# Side-chain changes in a minibinder for a DUF1858 protein

The target is a DUF1858 domain-containing protein from Sulfurihydrogenibium.

Target sequence: MKLNLESKISDIFKHYPYLEEKFKPYLSYFYEEKLDGILFRKLSLMGALKLLNLPEEDREKIIQEFYKTVNKH

Starting binder sequence: SADEKRQRKLRELDKIIDIMAKKYGVSQIMTALLKFLVKALSNEEEESEEEKDEFLEELIQIIRKVAEALGGEAERELRKLLDEVENN

Backbone model:
Amino acid sequence: MKLNLESKISDIFKHYPYLEEKFKPYLSYFYEEKLDGILFRKLSLMGALKLLNLPEEDREKIIQEFYKTVNKH
Amino acid sequence: SADEKRQRKLRELDKIIDIMAKKYGVSQIMTALLKFLVKALSNEEEESEEEKDEFLEELIQIIRKVAEALGGEAERELRKLLDEVENN
């Protein structure tokens, strides 16, 4: 499966569990509200970054870590 | 049809989410996420009818939990509306 920033978050974390641990601090709202199951099946990583309105530097770190991980494997 | 019944329930949930936001002040982020989920289920083409019904039930329970967190009259009104959606 070829993953990108528009892939569903659940698919990304299924293939790269390491990314879930790295990204969890930025996505804490979803876990705290118990949305991680249903929402991650339908929402892309890029979509989540836009909805949470994260600082630009945090978005860039997440995107860089995603590609670093996906391109290594 | 089963799809028409599900779409009707999704329209009712959309109205309930509006009440939560406009009358009871549920956050803009939560409102946007709930509306996103309603739209995602409404447009779902790849899942079976059973999977779509499970998605709908899961969405209703999330909204129910938000209503419980509001408490008071908000919880009572929203629970009544959600019961009607779930049981019809």
């Amino acid at each position: 499966m070829k993953l990108n920033l528009e892939s569903k978050i659940s698919d990304i974390f299924k293939h790269y569990p390491y990314l879930e641990e790295k990204f969890k601090p930025y996505l804490s709202y979803f876990y705290e509200e118990k949305l991680d199951g249903i929402l991650f099946r339908k929402l892309s990583l890029m979509g989540a970054l836009k909805l949470l309105n994260l600082p630009e530097e945090d978005r860039e770190k997440i995107i860089q870590e995603f590609y670093k991980t996906v391109n290594k494997h | 049809s089963a799809d028409e019944k599900r779409q009707r329930k999704l329209r009712e949930l959309d109205k309930i989410i509006d009440i939560m936001a406009k009358k009871y002040g549920v956050s803009q982020i939560m409102t946007a996420l709930l509306k996103f989920l309603v739209k995602a289920l409404s447009n779902e083409e790849e899942e079976s009818e059973e999977e779509k019904d499970e998605f709908l039930e899961e969405l209703i329970q999330i909204i129910r939990k938000v209503a419980e967190a509001l408490g008071g009259e908000a919880e009572r009104e929203l629970r009544k509306l959600l019961d009607e959606v779930e049981n019809n």

The structures and outcomes here are computed rather than measured, so every effect on binding is a prediction.

## Trial 1: I29A

Binder I29, on helix 2, rests against target Y29. If I29A is made, would you expect a stronger or weaker binder?

Result: Weaker, by prediction. The variant has no reliable modeled placement on the target. Alanine is probably too short to cover the tyrosine ring. The starting design remains the parent, the best design so far, on which the next change is made.

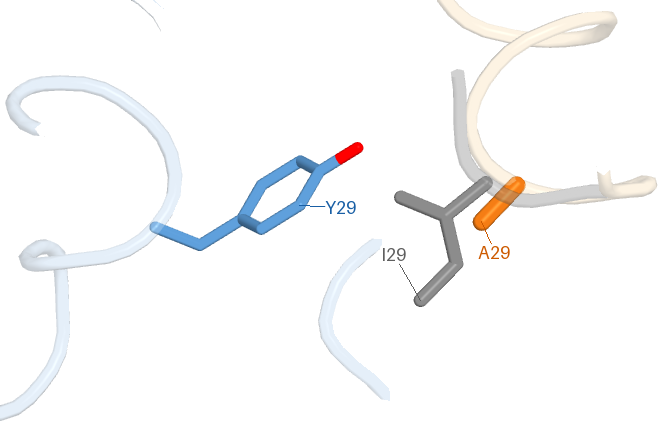
I29A beside target Y29, with the old side chain in gray, the new one in orange and the target in blue. The close-ups each come from a single predicted structure, whose polar contacts are dashed; the text counts only contacts that most of the models share.

## Trial 2: I29L

Is I29L, which rearranges the binder side chain touching target Y29, predicted to harm or help the complex?

Result: Helpful, in the model, and I29L enters the parent. Leucine keeps the contact with target Y29, so contacts alone do not explain the gain. Branching farther from the backbone may give an easier fit, and leucine generally suits a helix better than isoleucine.

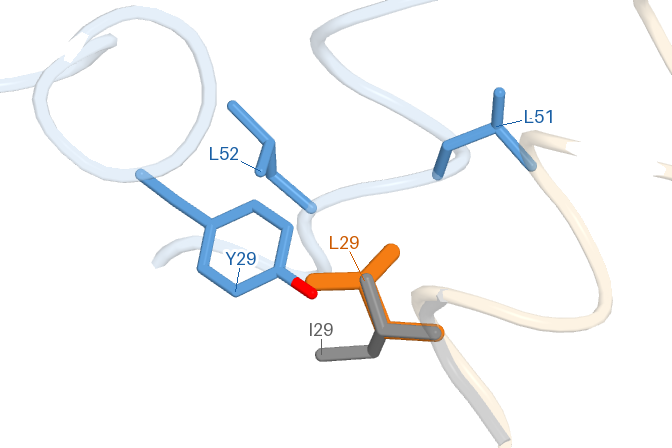
I29L with target Y29, L51 and L52.

## Trial 3: L29E

Binder L29 lies against target Y29. Does L29E give the target a stronger predicted partner than the parent?

Result: No, a far weaker one is predicted, with no dependable bound arrangement. Glutamate likely pays a high price for shedding water at a spot that suits a nonpolar side chain.

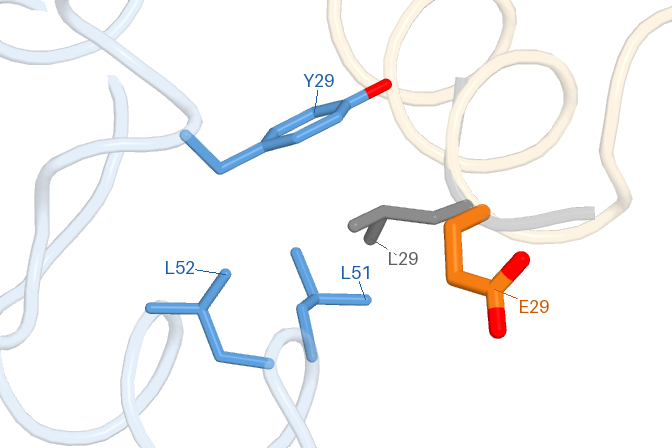
L29E, laid onto the parent's pose, with target Y29, L51 and L52.

## Trial 4: F36H

Binder F36, on helix 2, meets target L39, K42 and L43. Does F36H weaken or strengthen the binder's modeled grip?

Result: It weakens the predicted grip, and the variant's position is uncertain. Histidine keeps a ring but is smaller and more polar, probably a poorer match for the leucines and the hydrocarbon stem of the lysine.

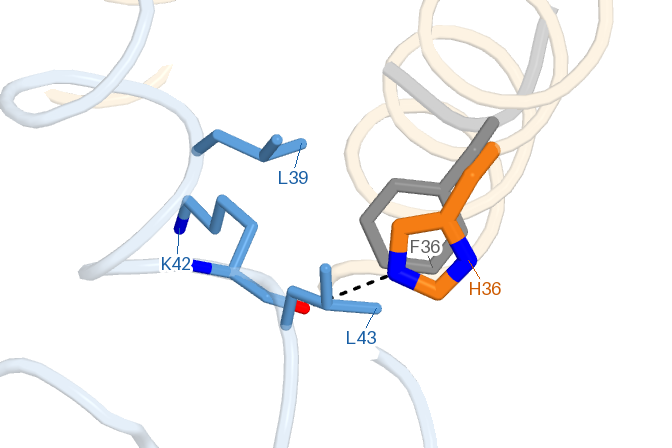
F36H with target L39, K42 and L43.

## Trial 5: L33F

Binder L33, on helix 2, sits against target Y29, F30 and L39. What happens to predicted binding with L33F?

Result: Computed binding gets much weaker, and no trustworthy pose emerges. Aromatic neighbors might seem to welcome another ring, but phenylalanine may be too bulky for the space between them.

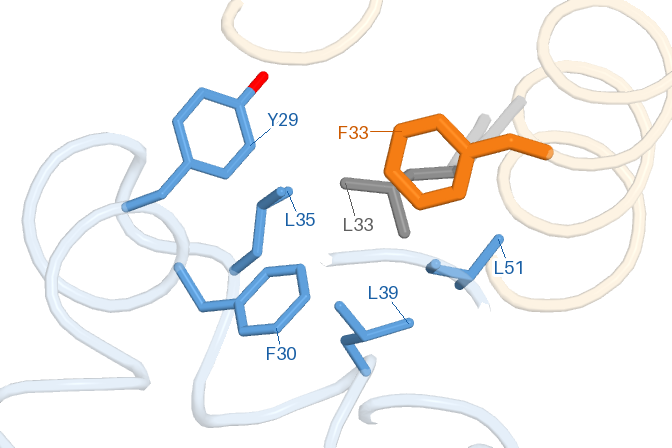
L33F with target Y29, F30, L35, L39 and L51.

## Trial 6: L37T

Binder L37, on helix 2, contacts target I38 and L39. In which direction would you predict L37T shifts affinity?

Result: Downward; predicted affinity drops. The model leaves the new contacts unresolved. Threonine is shorter and partly polar, so it probably covers these hydrophobic residues less well.

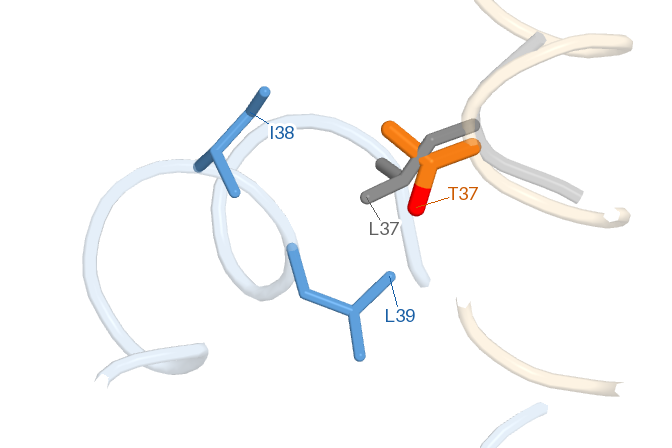
L37T with target I38 and L39.

## Trial 7: L33T

L33T puts a small, hydroxyl-bearing residue where the binder's leucine touches target Y29, F30 and L39. Would you expect a stronger or weaker binder?

Result: Stronger, by prediction, and L33T joins I29L in the parent. Binder T33 touches target L35 and L39, while binder L29 now also reaches target L51 and L52. A smaller side chain may let the helix settle closer, improving the packing one turn away.

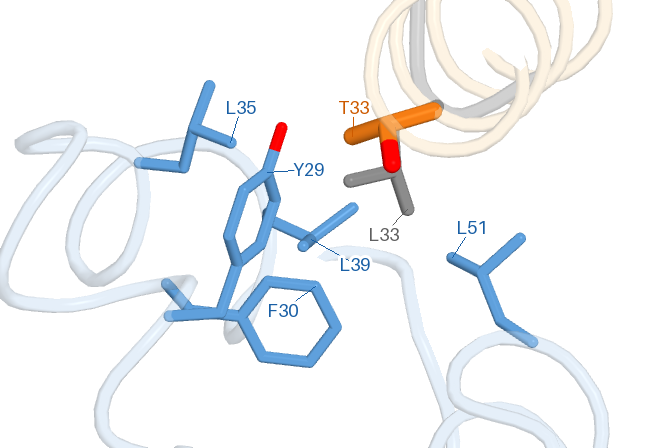
L33T with target Y29, F30, L35, L39 and L51.

## Trial 8: E58M

Binder E58, on helix 3, leans on target I38 and forms a salt bridge with target R41. Is E58M harmful or helpful to the modeled complex?

Result: Very harmful, the prediction says. Methionine still touches target I38, and binder F55 gains a contact with target R41, but the salt bridge is gone. Nonpolar packing apparently cannot replace that charge pairing.

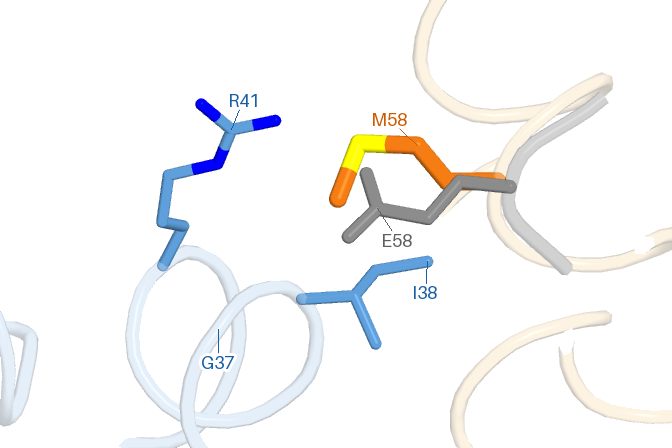
E58M with target G37, I38 and R41.

## Trial 9: L37Y

Binder L37 covers target I38 and L39. Does L37Y offer the target a stronger predicted partner than the parent?

Result: No, a much weaker one in the model, which cannot place it with confidence. Threonine also does poorly here, suggesting a site that suits a medium-sized nonpolar residue and has trouble fitting tyrosine's ring.

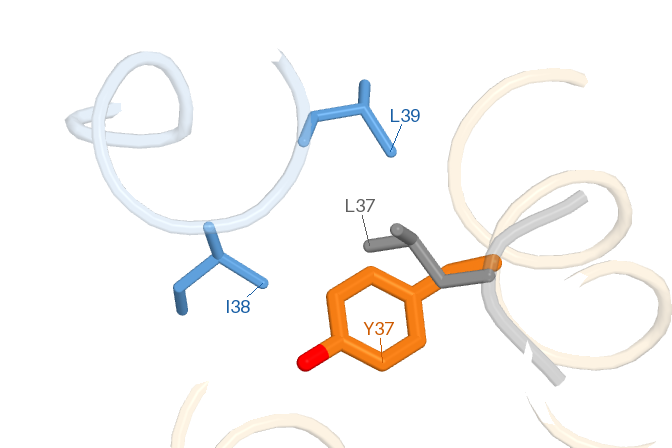
L37Y with target I38 and L39.

## Trial 10: L29W

In the parent, binder L29 nestles among target Y29, L51 and L52. Should L29W be expected to weaken or strengthen the grip?

Result: It greatly weakens the computed grip, leaving no convincing bound pose. Tryptophan is hydrophobic, but its fused rings probably overfill a space that leucine fits.

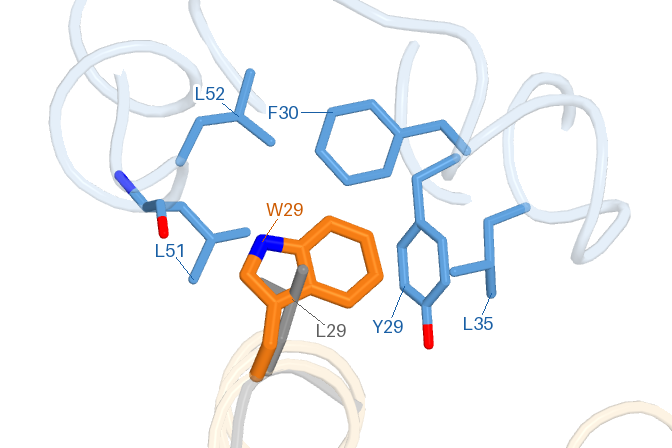
L29W with target Y29, F30, L35, L51 and L52.

## Trial 11: F55D

Binder F55, on helix 3, lays its ring against target I38 and K42. What happens to predicted binding if we go with F55D?

Result: Predicted binding improves greatly, and F55D is carried forward with I29L and L33T. Aspartate still touches target I38 and forms salt bridges with target R41 and K42. Binder L37 gains contact with target K42, and binder L41 with target I38 and K42. Meanwhile, binder M30 loses target L35 and binder I62 loses target I38. The likely benefit is a negative charge beside a positive patch, perhaps aided by closer packing once the ring is gone.

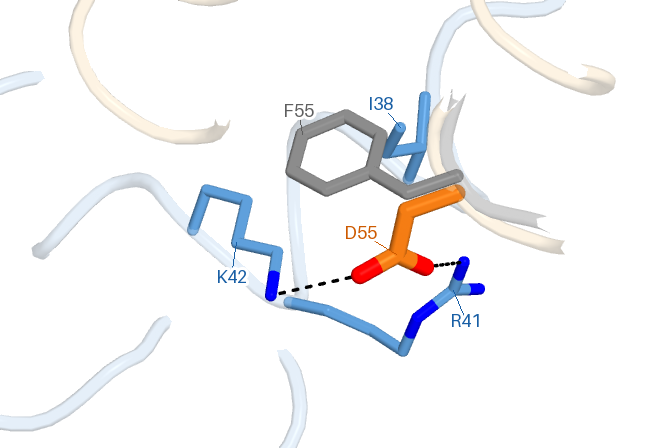
F55D with target I38, R41 and K42.

## Trial 12: F36M

The ring of binder F36 spans target L39, K42 and L43. Which way would you predict F36M moves affinity?

Result: Sharply downward, as computed. Methionine holds on to target L39 and L43 but loses K42, and binder D55 no longer packs against target I38. Taken with the histidine result, this suggests that both phenylalanine's broad shape and its nonpolar character matter.

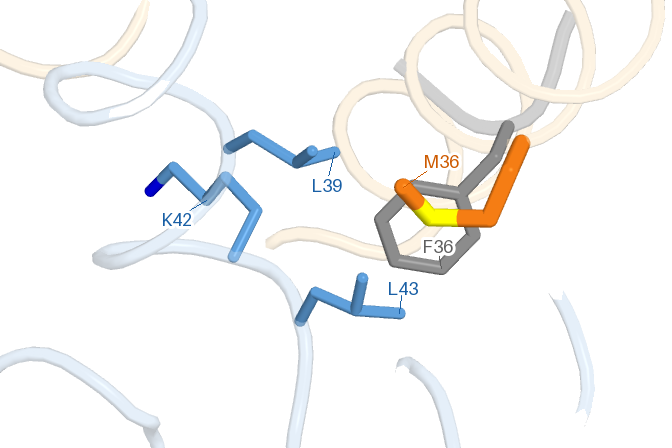
F36M with target L39, K42 and L43.

## Trial 13: K65N

Binder K65, on helix 3, only grazes target K34. If K65N is made, is the predicted binder stronger or weaker?

Result: Neither; it is predicted to be comparable, and the parent keeps K65. Asparagine makes no consistent contact with the target. The lysine probably contributes too little for its loss to matter.

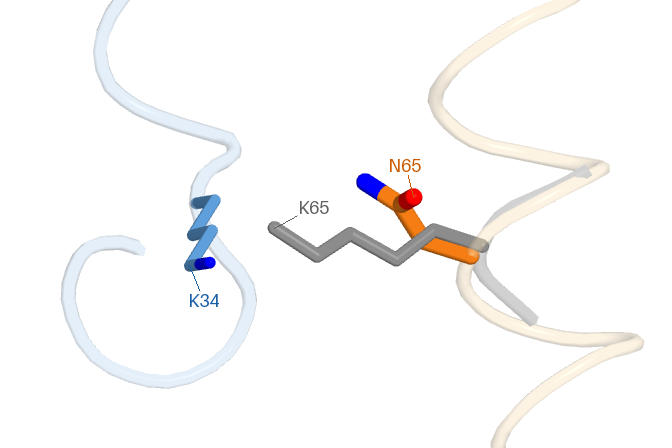
K65N with target K34.

## Trial 14: I62T

Binder I62, on helix 3, rests on target L35. Is I62T expected to harm or help the complex?

Result: Neither; it is roughly neutral in the model and is not kept. Threonine only brushes target L35 and I38. Binder M30 regains target L35, while binder D55 loses its packing with target I38, and these shifts may offset each other.

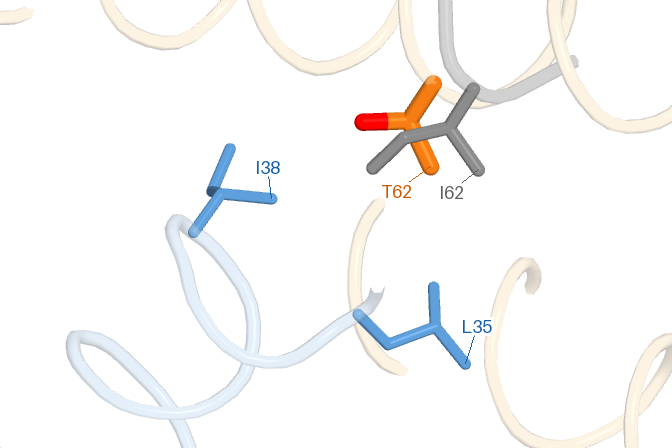
I62T with target L35 and I38.

## Trial 15: L59F

Binder L59, on helix 3, has only a glancing contact with target I38. Does L59F make a stronger predicted partner than the parent?

Result: No, an equivalent one by prediction, so L59 stays. Phenylalanine also scarcely reaches target I38, and its extra bulk seems to add no useful packing.

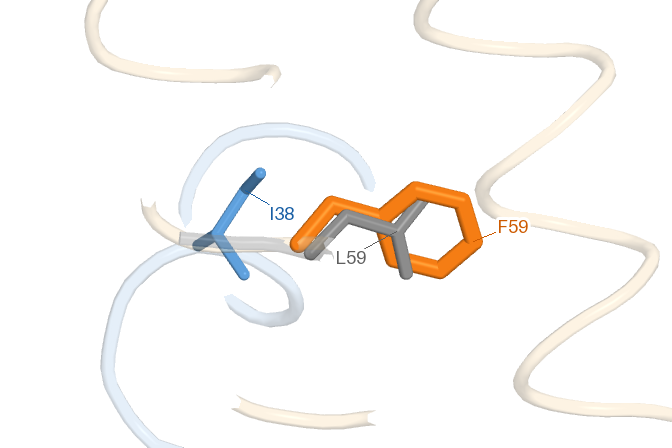
L59F with target I38.

## Trial 16: L41A

Binder L41, on helix 2, presses against target I38 and K42. Does L41A loosen or tighten the modeled grip?

Result: It loosens the predicted grip. Alanine has no lasting contact with the target, which suggests that leucine's reach is needed to cover this nonpolar surface.

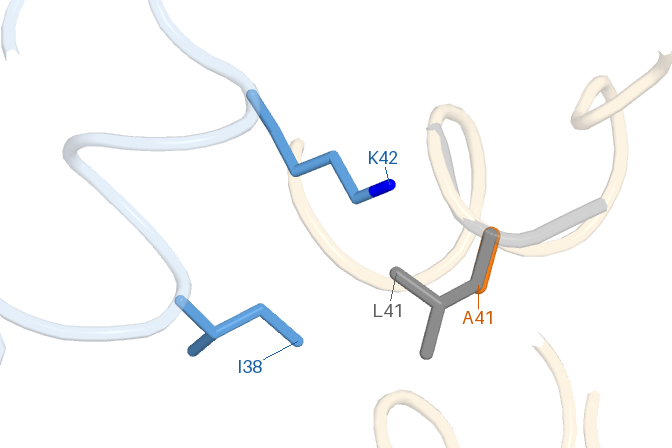
L41A with target I38 and K42.

## Trial 17: K65Y

Binder K65 is just within reach of target K34. What does K65Y do to predicted binding?

Result: Very little; computed binding is roughly unchanged, and the parent stays as it is. Tyrosine does lie against target E33 and K34. Added contact with these charged, probably exposed residues seems to bring little benefit.

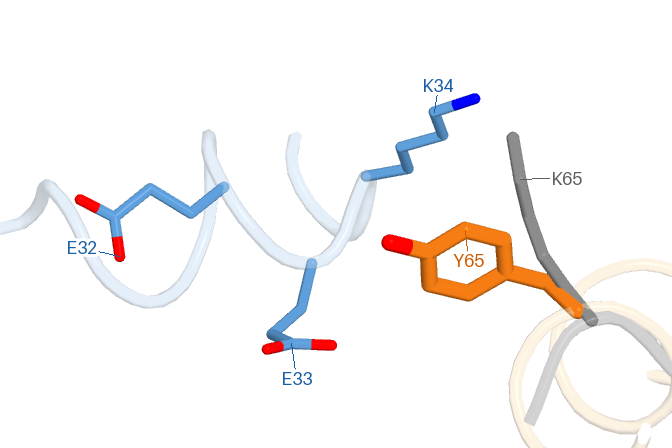
K65Y with target E32, E33 and K34.

## Trial 18: L37W

Binder L37 now touches target I38, L39 and K42. In which direction is L37W expected to shift affinity?

Result: Downward; predicted affinity falls steeply. Tryptophan contacts target L35, I38 and L39 but not K42. Binder T33 trades its packing with target L39 for a hydrogen bond to target Y29, and binder I62 regains target I38. Binder A40 loses target K42, and binder L41 loses target I38. The large ring appears to displace helix 2, costing more than the new contacts return.

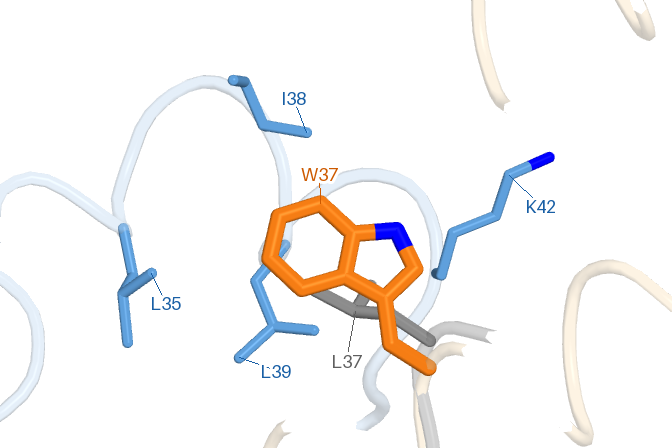
L37W with target L35, I38, L39 and K42.

## Trial 19: A32T

Binder A32, on helix 2, lightly brushes target L51. With A32T, would you expect a stronger or weaker binder?

Result: Neither; predicted binding is comparable, and the change is not kept. Threonine makes fuller contact with target L51, but any gain may be canceled by its poorer fit to a helical backbone.

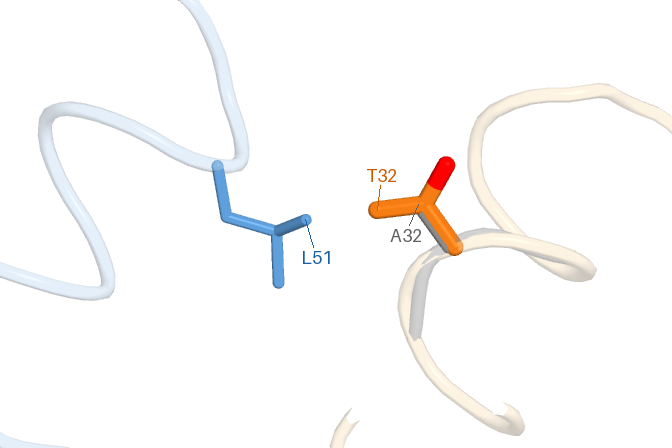
A32T with target L51.

## Which design comes out best?

The best is the design from trial 11, carrying I29L, L33T and F55D. It is predicted to bind far better than the start, and its interface is modeled with confidence.

Final binder sequence: SADEKRQRKLRELDKIIDIMAKKYGVSQLMTATLKFLVKALSNEEEESEEEKDEDLEELIQIIRKVAEALGGEAERELRKLLDEVENN

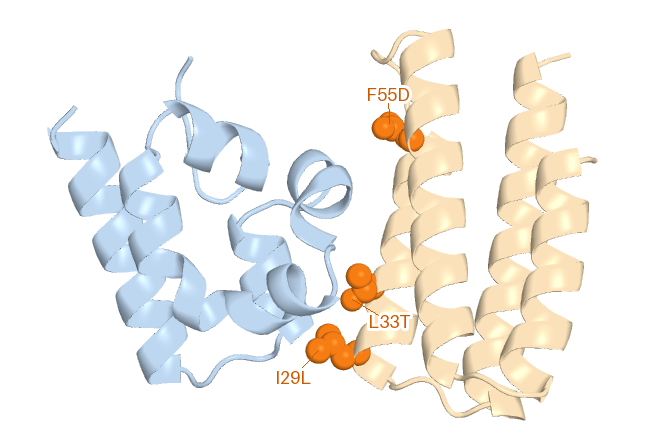
The whole final complex, with the target in pale blue, the binder in pale orange and the side chains that differ from the start as orange spheres.

## What does this target want from a binder?

The predictions favor a closely fitted, mostly nonpolar face on binder helix 2. Leucine does best at binder position 29, against target Y29, L51 and L52, and at position 37, against target I38, L39 and K42. Between them, binder position 33 prefers the smaller threonine, beside target L39. Position 36 favors phenylalanine across target L39, K42 and L43, and binder position 41 favors leucine's reach toward target I38 and K42.

They also favor acidic side chains around target R41 and K42. On helix 3, binder D55 pairs with both, while binder E58 pairs with target R41 and hydrogen bonds to the backbone of target I38. Binder loop residues E44 and E47 also form salt bridges with target K42, though no trial tests them.

The predictions argue against large rings at binder positions 29, 33 and 37, shorter side chains at 29, 37 and 41, a negative charge at 29, histidine or methionine at 36, and loss of the acid at 58. The changes tried at binder positions 32, 59, 62 and 65 make little predicted difference, even when they add contact.